# Mutating a minibinder against a Campylobacter concisus OmpR/PhoB-type domain-containing protein

The target is an OmpR/PhoB-type domain-containing protein from Campylobacter concisus.

Target sequence: MRNILEKLNIAVILKDKKTEKLVIDKRKYFNNIYIWNTKNFVSSFCNCCTRIDAIILDLDTFYESSELIEFEKILALSEHQHFIFLAKNRRIYLKMLSNFNGGDSIILFKPIKLAAILDNLKILVPMPEINLVKITKSLSVDIQNETIYLNNEAIFLPKKLHKLALLLSSNLEQLIPFEEIDDIVFDGGAESNAVISNLVGTLKNRLTLNIKNIRSRGYVLYKDT

Starting binder: MKIYAVTVRAVRNGEVSTKTLILGQNDLDKAIVVVDEFDDEADDDDDDDDYDIRIYFRRVREN

A model of the two together, with the target as the first chain:
């Protein structure tokens, strides 16, 4: 037995009664399902929030309701709940979430099938944590997910440069020998240390990094102060 | 204050485009720029029947 859903307490706020019925028909796949609406969302959330793992919520329902302001306040007070937001309109709903404080979440745009909603829920709950290591004022690296951010935007680097950036960033202020760079970045296939030095120079210039050569031994990446 | 990695993912006729921004919780609507960019690219073709866009918010710890 290992369906992640069986351990979840979920709340559902949907405009479409067919989809709501389909979720209710799946109740045995969850620990608990709570059916809420715009009128009782605030009180229900305040009473139950520590017991709710995830919330499937139709933003269209709240956009047109008298409860919109209270809804926005509650989103700011959410703590760790995973939200699956459903929406027709892309632009308006991002504004509704400007104070969002929840856990890993997603906006899915209608039309959307229940199966896709449940698949995303299975992904969000066990998703690994993102940790950013700051390298410079404009550069941060998520080592675990192998993602490099420049000016708060994820960037794409050619394969060898990407590997080199990750290797140096995961070992800040530590000497990485030429042999280790060759093994990890070139799979042992570098023809000479000059090939390695050229790649390091390219990375240094592209990202404006403080990389120092340690005489005939390797390289050290220092972070900005 | 909480920080999110906000990923906009668009799929058009099997081609995937993504962009991820690091945004504070009060700035999540700034992802609209990426949504507009991807929507404009899709509108350049009349052939947009298979267009899907999704927005992910992933919590970030900074060290």
């Amino acid at each position: 037995m290992r369906n992640i859903l069986e351990k979840l307490n979920i709340a559902v706020i949907l405009k479409d009664k067919k989809t709501e019925k389909l979720v209710i028909d799946k109740r045995k796949y969850f620990n608990n399902i709570y059916i809420w609406n715009t009128k009782n969302f605030v009180s229900s959330f305040c009473n139950c929030c520590t017991r709710i793992d995830a919330i499937i919520l139709d933003l269209d329902t709240f956009y047109e309701s008298s409860e919109l302001i209270e809804f926005e306040k509650i989103l700011a007070l959410s703590e760790h709940q995973h939200f699956i937001f459903l929406a027709k309109n892309r632009r308006i709903y991002l504004k509704m979430l400007s104070n969002f404080n929840g856990g890993d979440s997603i906006i899915l745009f209608k039309p959307i099938k229940l199966a896709a909603i449940l698949d995303n829920l299975k992904i969000l709950v066990p998703m690994p944590e993102i940790n950013l290591v700051k390298i410079t004022k404009s550069l941060s690296v998520d080592i675990q997910n192998e993602t490099i951010y420049l000016n708060n935007e994820a960037i794409f680097l050619p394969k060898k440069l990407h590997k080199l950036a990750l290797l140096l960033s995961s070992n800040l202020e530590q000497l990485i020998p030429f042999e280790e760079i060759d093994d990890i970045v070139f799979d042992g296939g570098a023809e000479s240390n000059a090939v390695i030095s050229n790649l390091v120079g390219t990375l240094k210039n592209r990202l404006t990094l403080n990389i120092k050569n340690i005489r005939s031994r390797g390289y050290v990446l220092y972070k900005d102060t | 204050m909480k920080i999110y990695a906000v990923t906009v993912r668009a799929v058009r006729n099997g081609e995937v485009s993504t962009k991820t921004l690091i945004l504070g919780q009060n700035d999540l609507d700034k992802a609209i720029v990426v949504v507009d960019e991807f929507d404009d690219e899709a509108d350049d073709d009349d052939d947009d029947d298979d267009y899907d866009i999704r927005i992910y918010f992933r919590r970030v710890r900074e060290n």

All structures and binding changes here are computational predictions, not experimental observations.

## K19->Q + I53->N

Problem: The template, meaning the best design so far, is the starting binder. Its strand residue K19 forms a salt bridge with target E153, and I53, on another strand, rests against target R90 and F109. Does the K19->Q + I53->N variant show enhanced predicted affinity?

Solution: No, greatly diminished. Q19 makes no lasting contact, and N53 keeps only F109. Losing a charge pair and a hydrophobic side chain could both hurt, but this variant cannot separate them.

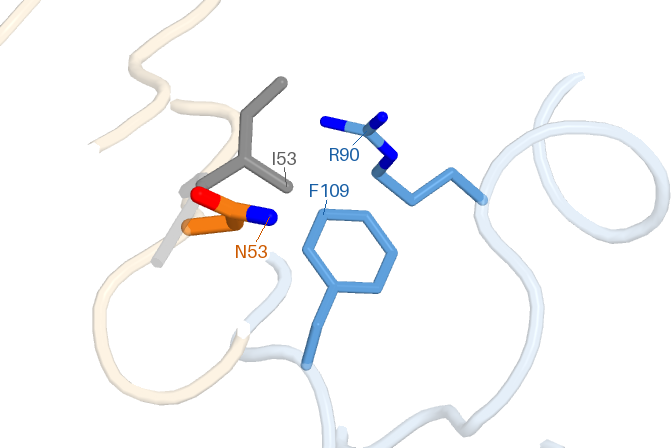
I53->N beside target R90 and F109, with the old side chain gray, the new one orange and target residues blue. These views use one predicted model apiece and draw its polar contacts as dashes; some don't hold up in repeat predictions, and the text doesn't count them.

## Y4->T + Q25->I

Problem: Y4, on the binder's first strand, lies against target F100 and hydrogen-bonds to the G102 backbone. Binder loop residue Q25 skims target L97 through N101. Where does Y4->T + Q25->I land relative to the template?

Solution: Far below it in predicted binding. T4 has no stable partner, and I25 only grazes N101. Leaving F100 less covered is a plausible cost, though either mutation may contribute.

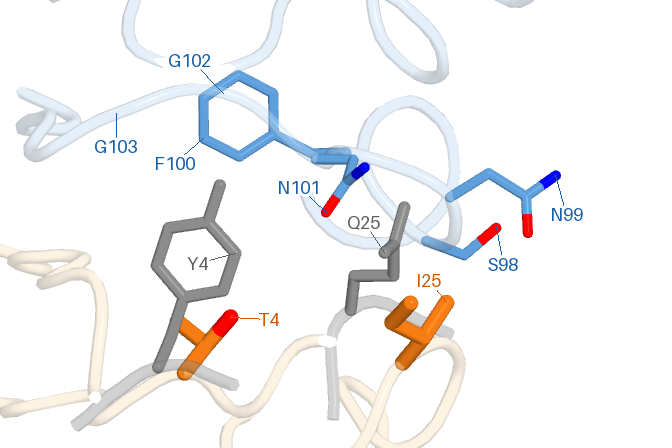
Y4->T + Q25->I beside the target loop from S98 to G103.

## Q25->T

Problem: Binder Q25 has only glancing contact around target N99. Is predicted binding lower or higher after Q25->T?

Solution: Lower. The binder shifts, and T25 hydrogen-bonds to target E153. Binder Y4 leaves target F100, binder T20 leaves target Y149, and the salt bridge from binder K19 breaks. These losses probably outweigh the new bond.

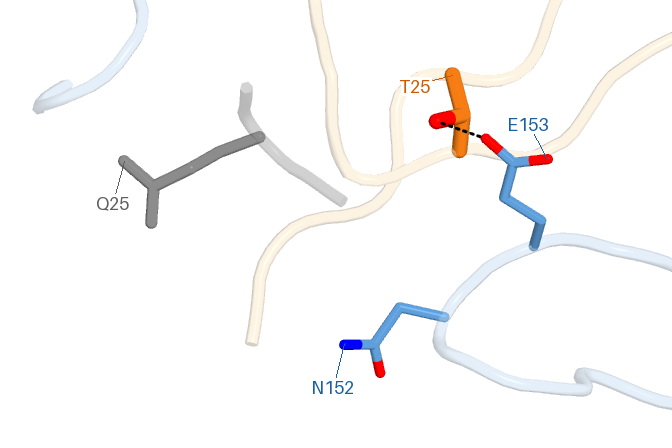
Q25->T near target N152 and E153, with the old binder overlaid on the new pose.

## D29->V

Problem: D29, in the binder's helix, sits against target L94. Assume D29->V is introduced. Is binding predicted to drop?

Solution: No, it is predicted to stay level, and the template is unchanged. V29 merely brushes target L94 and K95, so its hydrophobic side chain apparently buries too little to help.

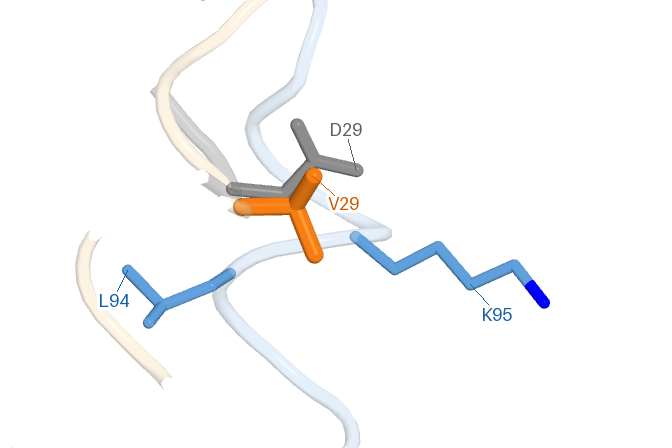
D29->V beside target L94 and K95.

## R58->N

Problem: R58, on the binder's third strand, lies along target D104, M127 and I130 and hydrogen-bonds to the P128 backbone. With R58->N, would the binder hold on more firmly?

Solution: No, far less firmly, the model predicts. N58 retains only D104, and binder K19 and T20 lose their bonds to target E153 and A154. Asparagine seems too short to span the target loops that arginine connects.

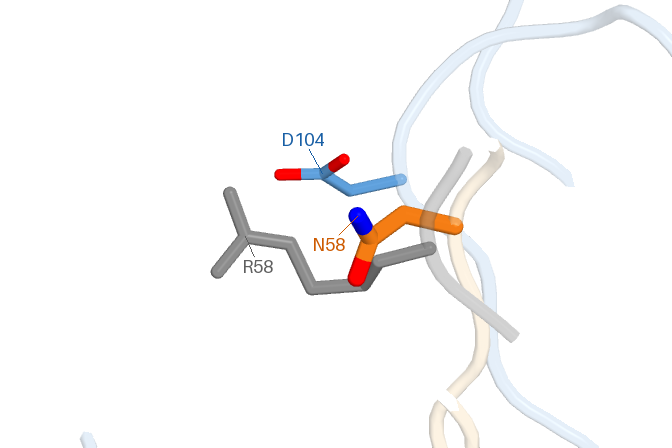
R58->N near target D104, with the old binder overlaid on the new pose.

## D39->Y + Y56->S

Problem: Binder helix residue D39 forms a salt bridge with target R90, and binder strand residue Y56 contacts target I106. Does D39->Y + Y56->S enhance predicted affinity over the template?

Solution: No, it is comparable, and neither mutation is kept. Y39 leans on R90 and hydrogen-bonds to it, while the small S56 hardly reaches I106. New polar contacts elsewhere, including binder K2 with target E79, may offset the lost packing.

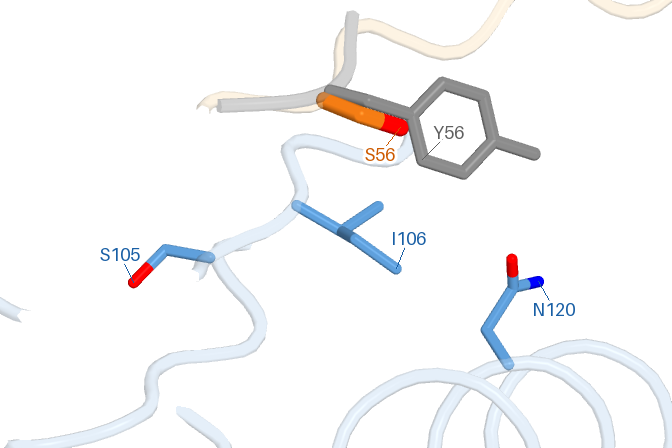
Y56->S with target S105, I106 and N120.

## R58->V + R61->V

Problem: Binder R58 spans target D104, M127 and I130. R61, in the binder's tail, pairs with target E129 and makes backbone hydrogen bonds to I130 and L132. Where does R58->V + R61->V land against the template?

Solution: Far below it in the prediction. V58 contacts only D104, V61 just grazes target I130 and N131, and the binder's second strand loses contacts too. This echoes R58->N, suggesting that reach matters at 58, although V61 may add to the damage.

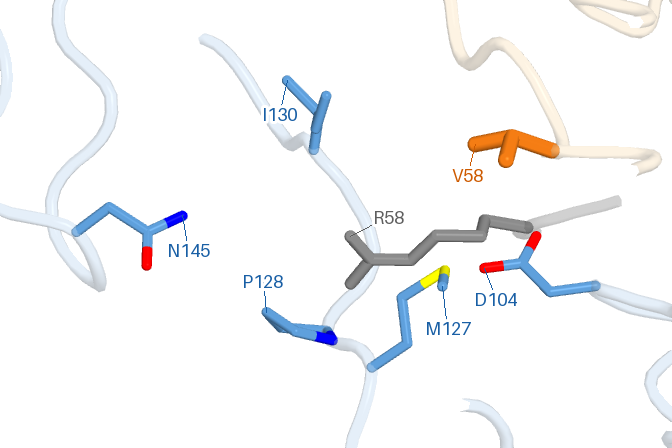
R58->V with target D104, M127, P128 and I130.

## I55->F

Problem: I55, on the binder's third strand, nestles among target L94, I107 and F109 and pairs its backbone with I107. Is predicted binding lower or higher after I55->F?

Solution: Neither; it is essentially the same, so I55 stays. F55 keeps the same partners and backbone bond. This hydrophobic patch appears to accept a larger nonpolar side chain without rewarding it.

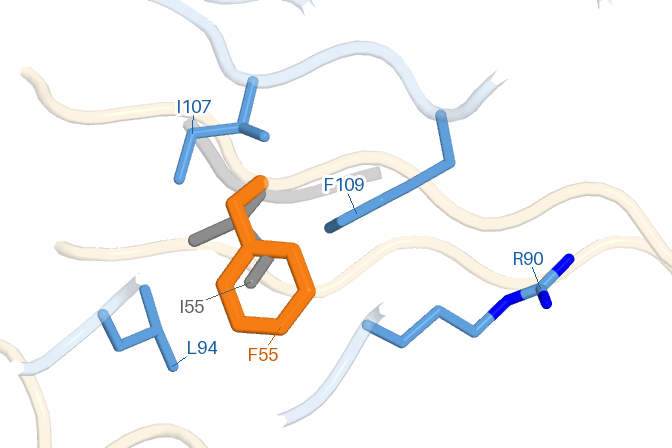
I55->F among target R90, L94, I107 and F109.

## Y4->Q + R61->Q

Problem: Binder Y4 engages target F100 and G102, and binder R61 pairs with target E129. Suppose Y4->Q + R61->Q is introduced. Is binding predicted to drop?

Solution: Yes, it is predicted to drop sharply. Q4 only skims the F100 loop. Q61 preserves the backbone bonds to target I130 and L132 but, being neutral, loses the salt bridge. The missing ring, the missing charge or both may be responsible.

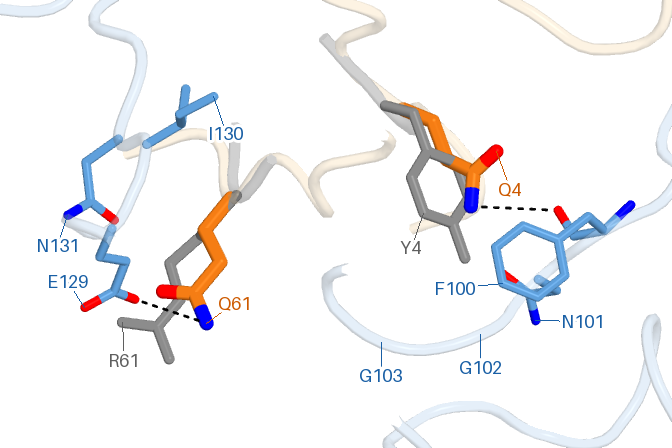
Y4->Q + R61->Q with target F100 to G103 and E129 to N131.

## Y4->G

Problem: The ring of binder Y4 covers target F100 beside its hydrogen bond to G102. Would Y4->G give a firmer hold?

Solution: No, a much weaker one is predicted. The model cannot place this variant reliably, so there are no contacts to interpret. Glycine removes the side chain and favors strands poorly, so both interface and fold might suffer.

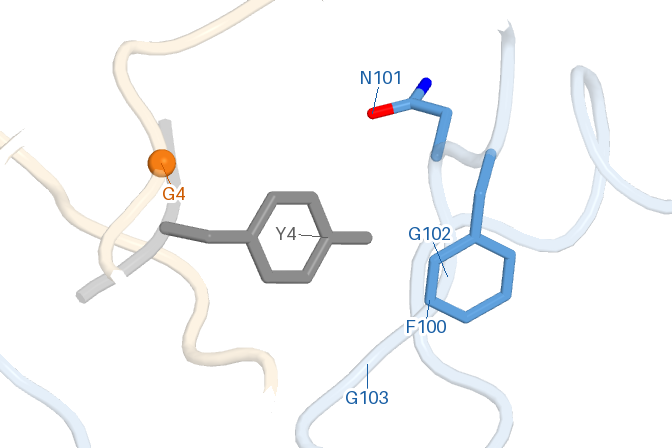
Y4->G near target F100, N101, G102 and G103.

## Q25->K

Problem: Binder Q25 lightly touches target L97 through N101. Does the Q25->K variant show enhanced predicted affinity?

Solution: No, diminished. K25 grazes target S98 and N99, and binder D29 slips off target L94. These small changes do not clearly explain the decline, though glutamine now outperforms both threonine and lysine here.

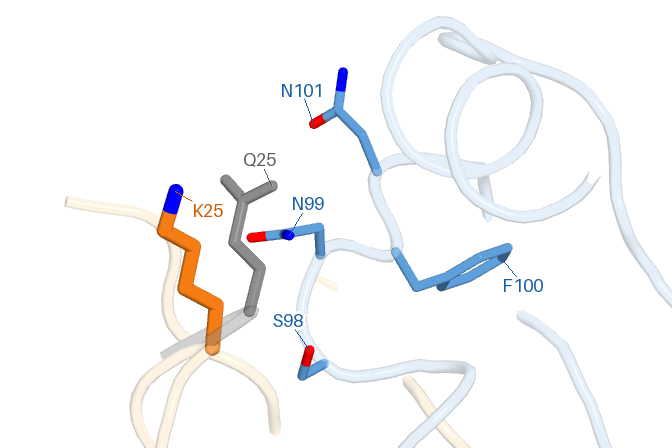
Q25->K beside target S98, N99, F100 and N101.

## R54->K

Problem: R54, on the binder's third strand, rests on target L108. Where does the R54->K variant land relative to the template?

Solution: Above it in predicted binding, and it becomes the new template. K54 contacts target I106 as well as L108 and hydrogen-bonds to N120. Binder Y56 gains target M127, although the tail loses its backbone bonds to target L132. Lysine's slimmer tip may fit better while preserving the charge. The N120 bond alone is an unlikely explanation, since R54 makes it in earlier variants that bring no gain.

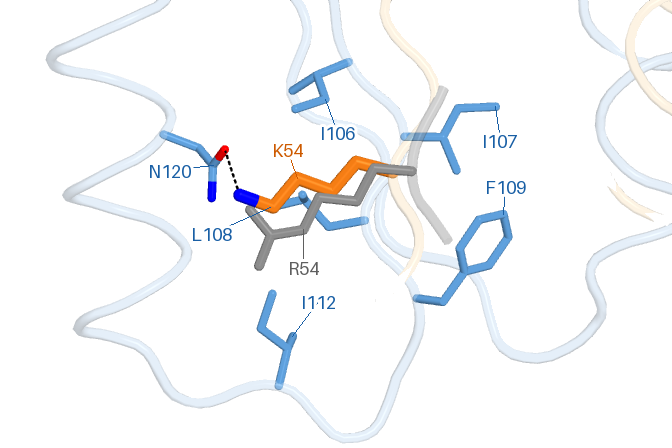
R54->K with target I106, L108 and N120.

## D29->F

Problem: In this template, binder D29 touches target L94 and K95. Is predicted binding lower or higher after D29->F?

Solution: Neither, and D29 is retained. F29 meets the same residues. Together with D29->V, this suggests that extra hydrophobicity earns little at this helix position.

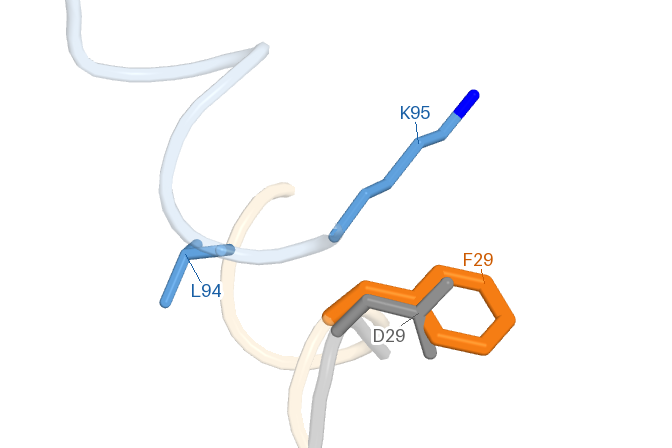
D29->F beside target L94 and K95.

## V35->W + I55->H

Problem: Binder helix residue V35 contacts target R90, and binder I55 sits among target L94, I107 and F109. If V35->W + I55->H is introduced, is binding predicted to drop?

Solution: Yes, steeply, and no dependable model of the complex emerges. Tryptophan may crowd R90, and polar histidine may suit the greasy patch less than isoleucine or phenylalanine does. Neither idea can be checked against contacts.

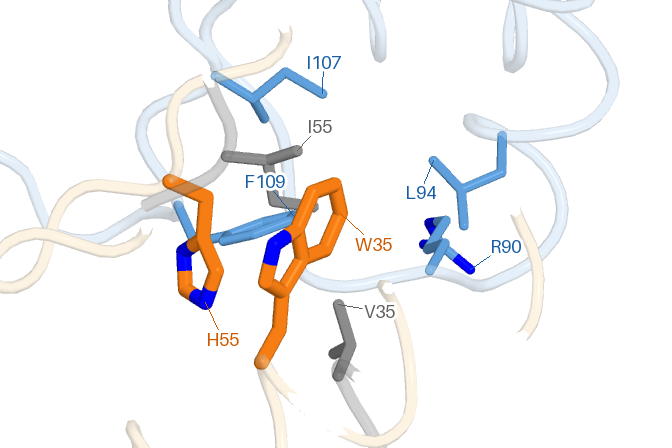
V35->W + I55->H with target R90, L94, I107 and F109.

## R59->V

Problem: R59, ending the binder's third strand, hydrogen-bonds to the backbone of target N101 and G102, and through its own backbone to D104. Would the binder hold on more firmly with R59->V?

Solution: No, about as firmly as before in the model, so R59 stays. V59 only brushes target G102 and I130, while binder F57 gains target F100. The lost hydrogen bonds may be worth little, or the new packing may compensate.

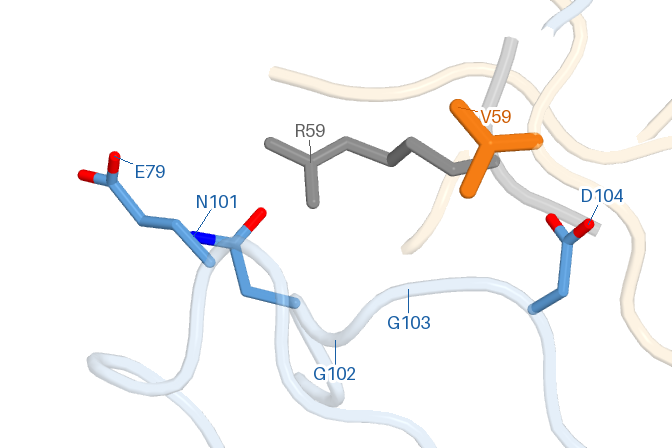
R59->V with target E79, N101, G102 and D104.

## Y4->L + F57->L

Problem: Binder Y4 engages target F100 and G102. F57, on the binder's third strand, contacts target L94, L97, S105 and I107. Does Y4->L + F57->L enhance predicted affinity?

Solution: No, it is comparable, and the template stands. L4 has no persistent contact. L57 gives up L94 and L97 but picks up F100, while binder L28 takes over L97. This repacking may explain why losing Y4 is tolerated here, though neither mutation is tested alone.

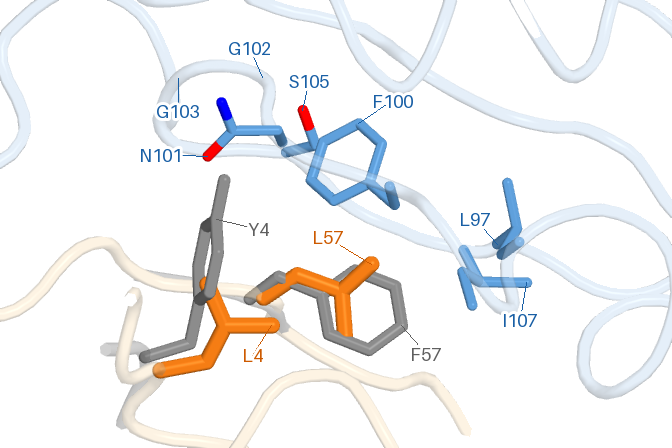
Y4->L + F57->L with target L97, F100, S105 and I107.

## K19->T

Problem: K19, on the binder's second strand, now lies against target E153 without a steady salt bridge. Where does K19->T land relative to the template?

Solution: Below it in predicted binding. T19 loses the contact, with no other apparent changes. A long, positive side chain probably suits this acidic neighbor, which also fits the lost contact after K19->Q.

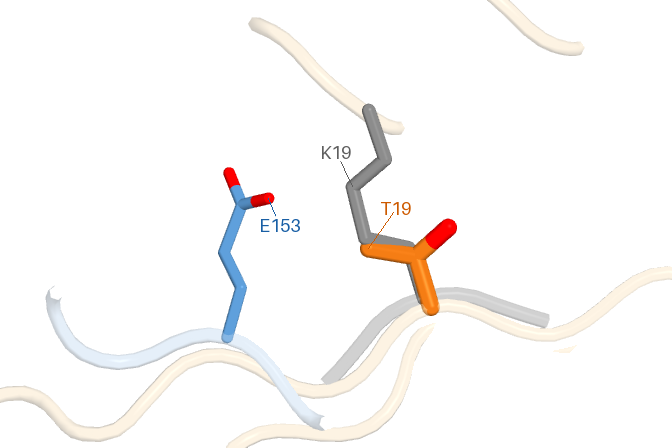
K19->T beside target E153.

## I22->L + I32->Q

Problem: Binder strand residue I22 contacts target Y149 and N152, pairing backbones with the latter. Binder helix residue I32 lies against target R91 and L94. Is predicted binding lower or higher after I22->L + I32->Q?

Solution: Higher, and both mutations join the template. L22 keeps the old contacts and also reaches target L132. Q32 retains R91 and L94 and adds a hydrogen bond to the target R90 backbone. Binder K54 loses its bond to target N120. Leucine's different branching, glutamine's amide or both could supply the gain.

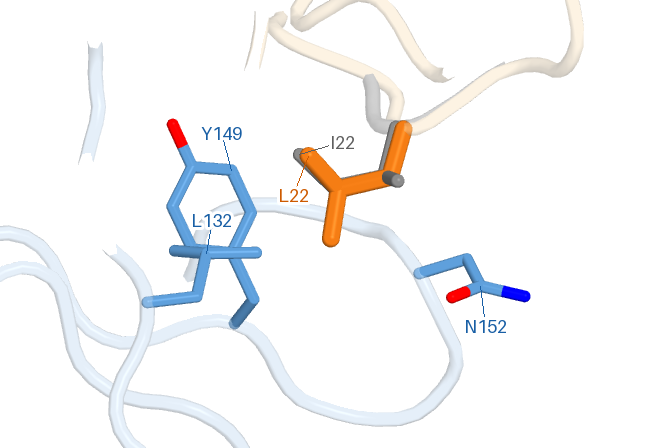
I22->L with target L132, Y149 and N152.

## The final design: I22->L + I32->Q + R54->K

The best design overall carries these three mutations and is predicted to bind far better than the starting binder.

Final sequence: MKIYAVTVRAVRNGEVSTKTLLLGQNDLDKAQVVVDEFDDEADDDDDDDDYDIKIYFRRVREN

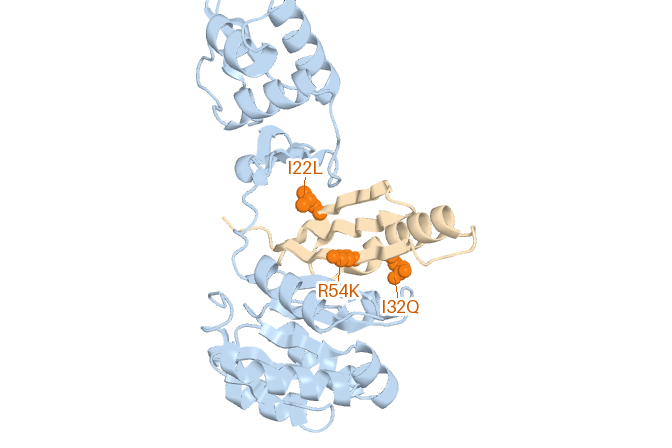
The final complex, with the target pale blue, the binder pale orange and the mutated side chains as orange spheres.

## What this target wants from a binder

The predictions favor binder strands that pair backbones with the target in two places: binder 55 and 57 with target I107 and S105, and binder 20 and 22 with target A154 and N152. Binder position 55 suits isoleucine or phenylalanine against target L94, I107 and F109. Target F100 appears to need nonpolar cover, which binder Y4 helps supply and leucines at 4 and 57 together may replace.

Around this core, the predictions favor long, positive binder side chains: R58 reaching from target D104 to M127 and I130, K19 beside target E153, and K54 across target I106 and L108. They also favor binder L22 and Q32 as a pair, facing target L132 and the R90 backbone respectively.

They disfavor shortening binder R58 or K19, stripping Y4 without compensation, replacing Q25 with threonine or lysine, and combining tryptophan at 35 with histidine at 55. Extra hydrophobicity at binder 29 or 59 brings no predicted benefit.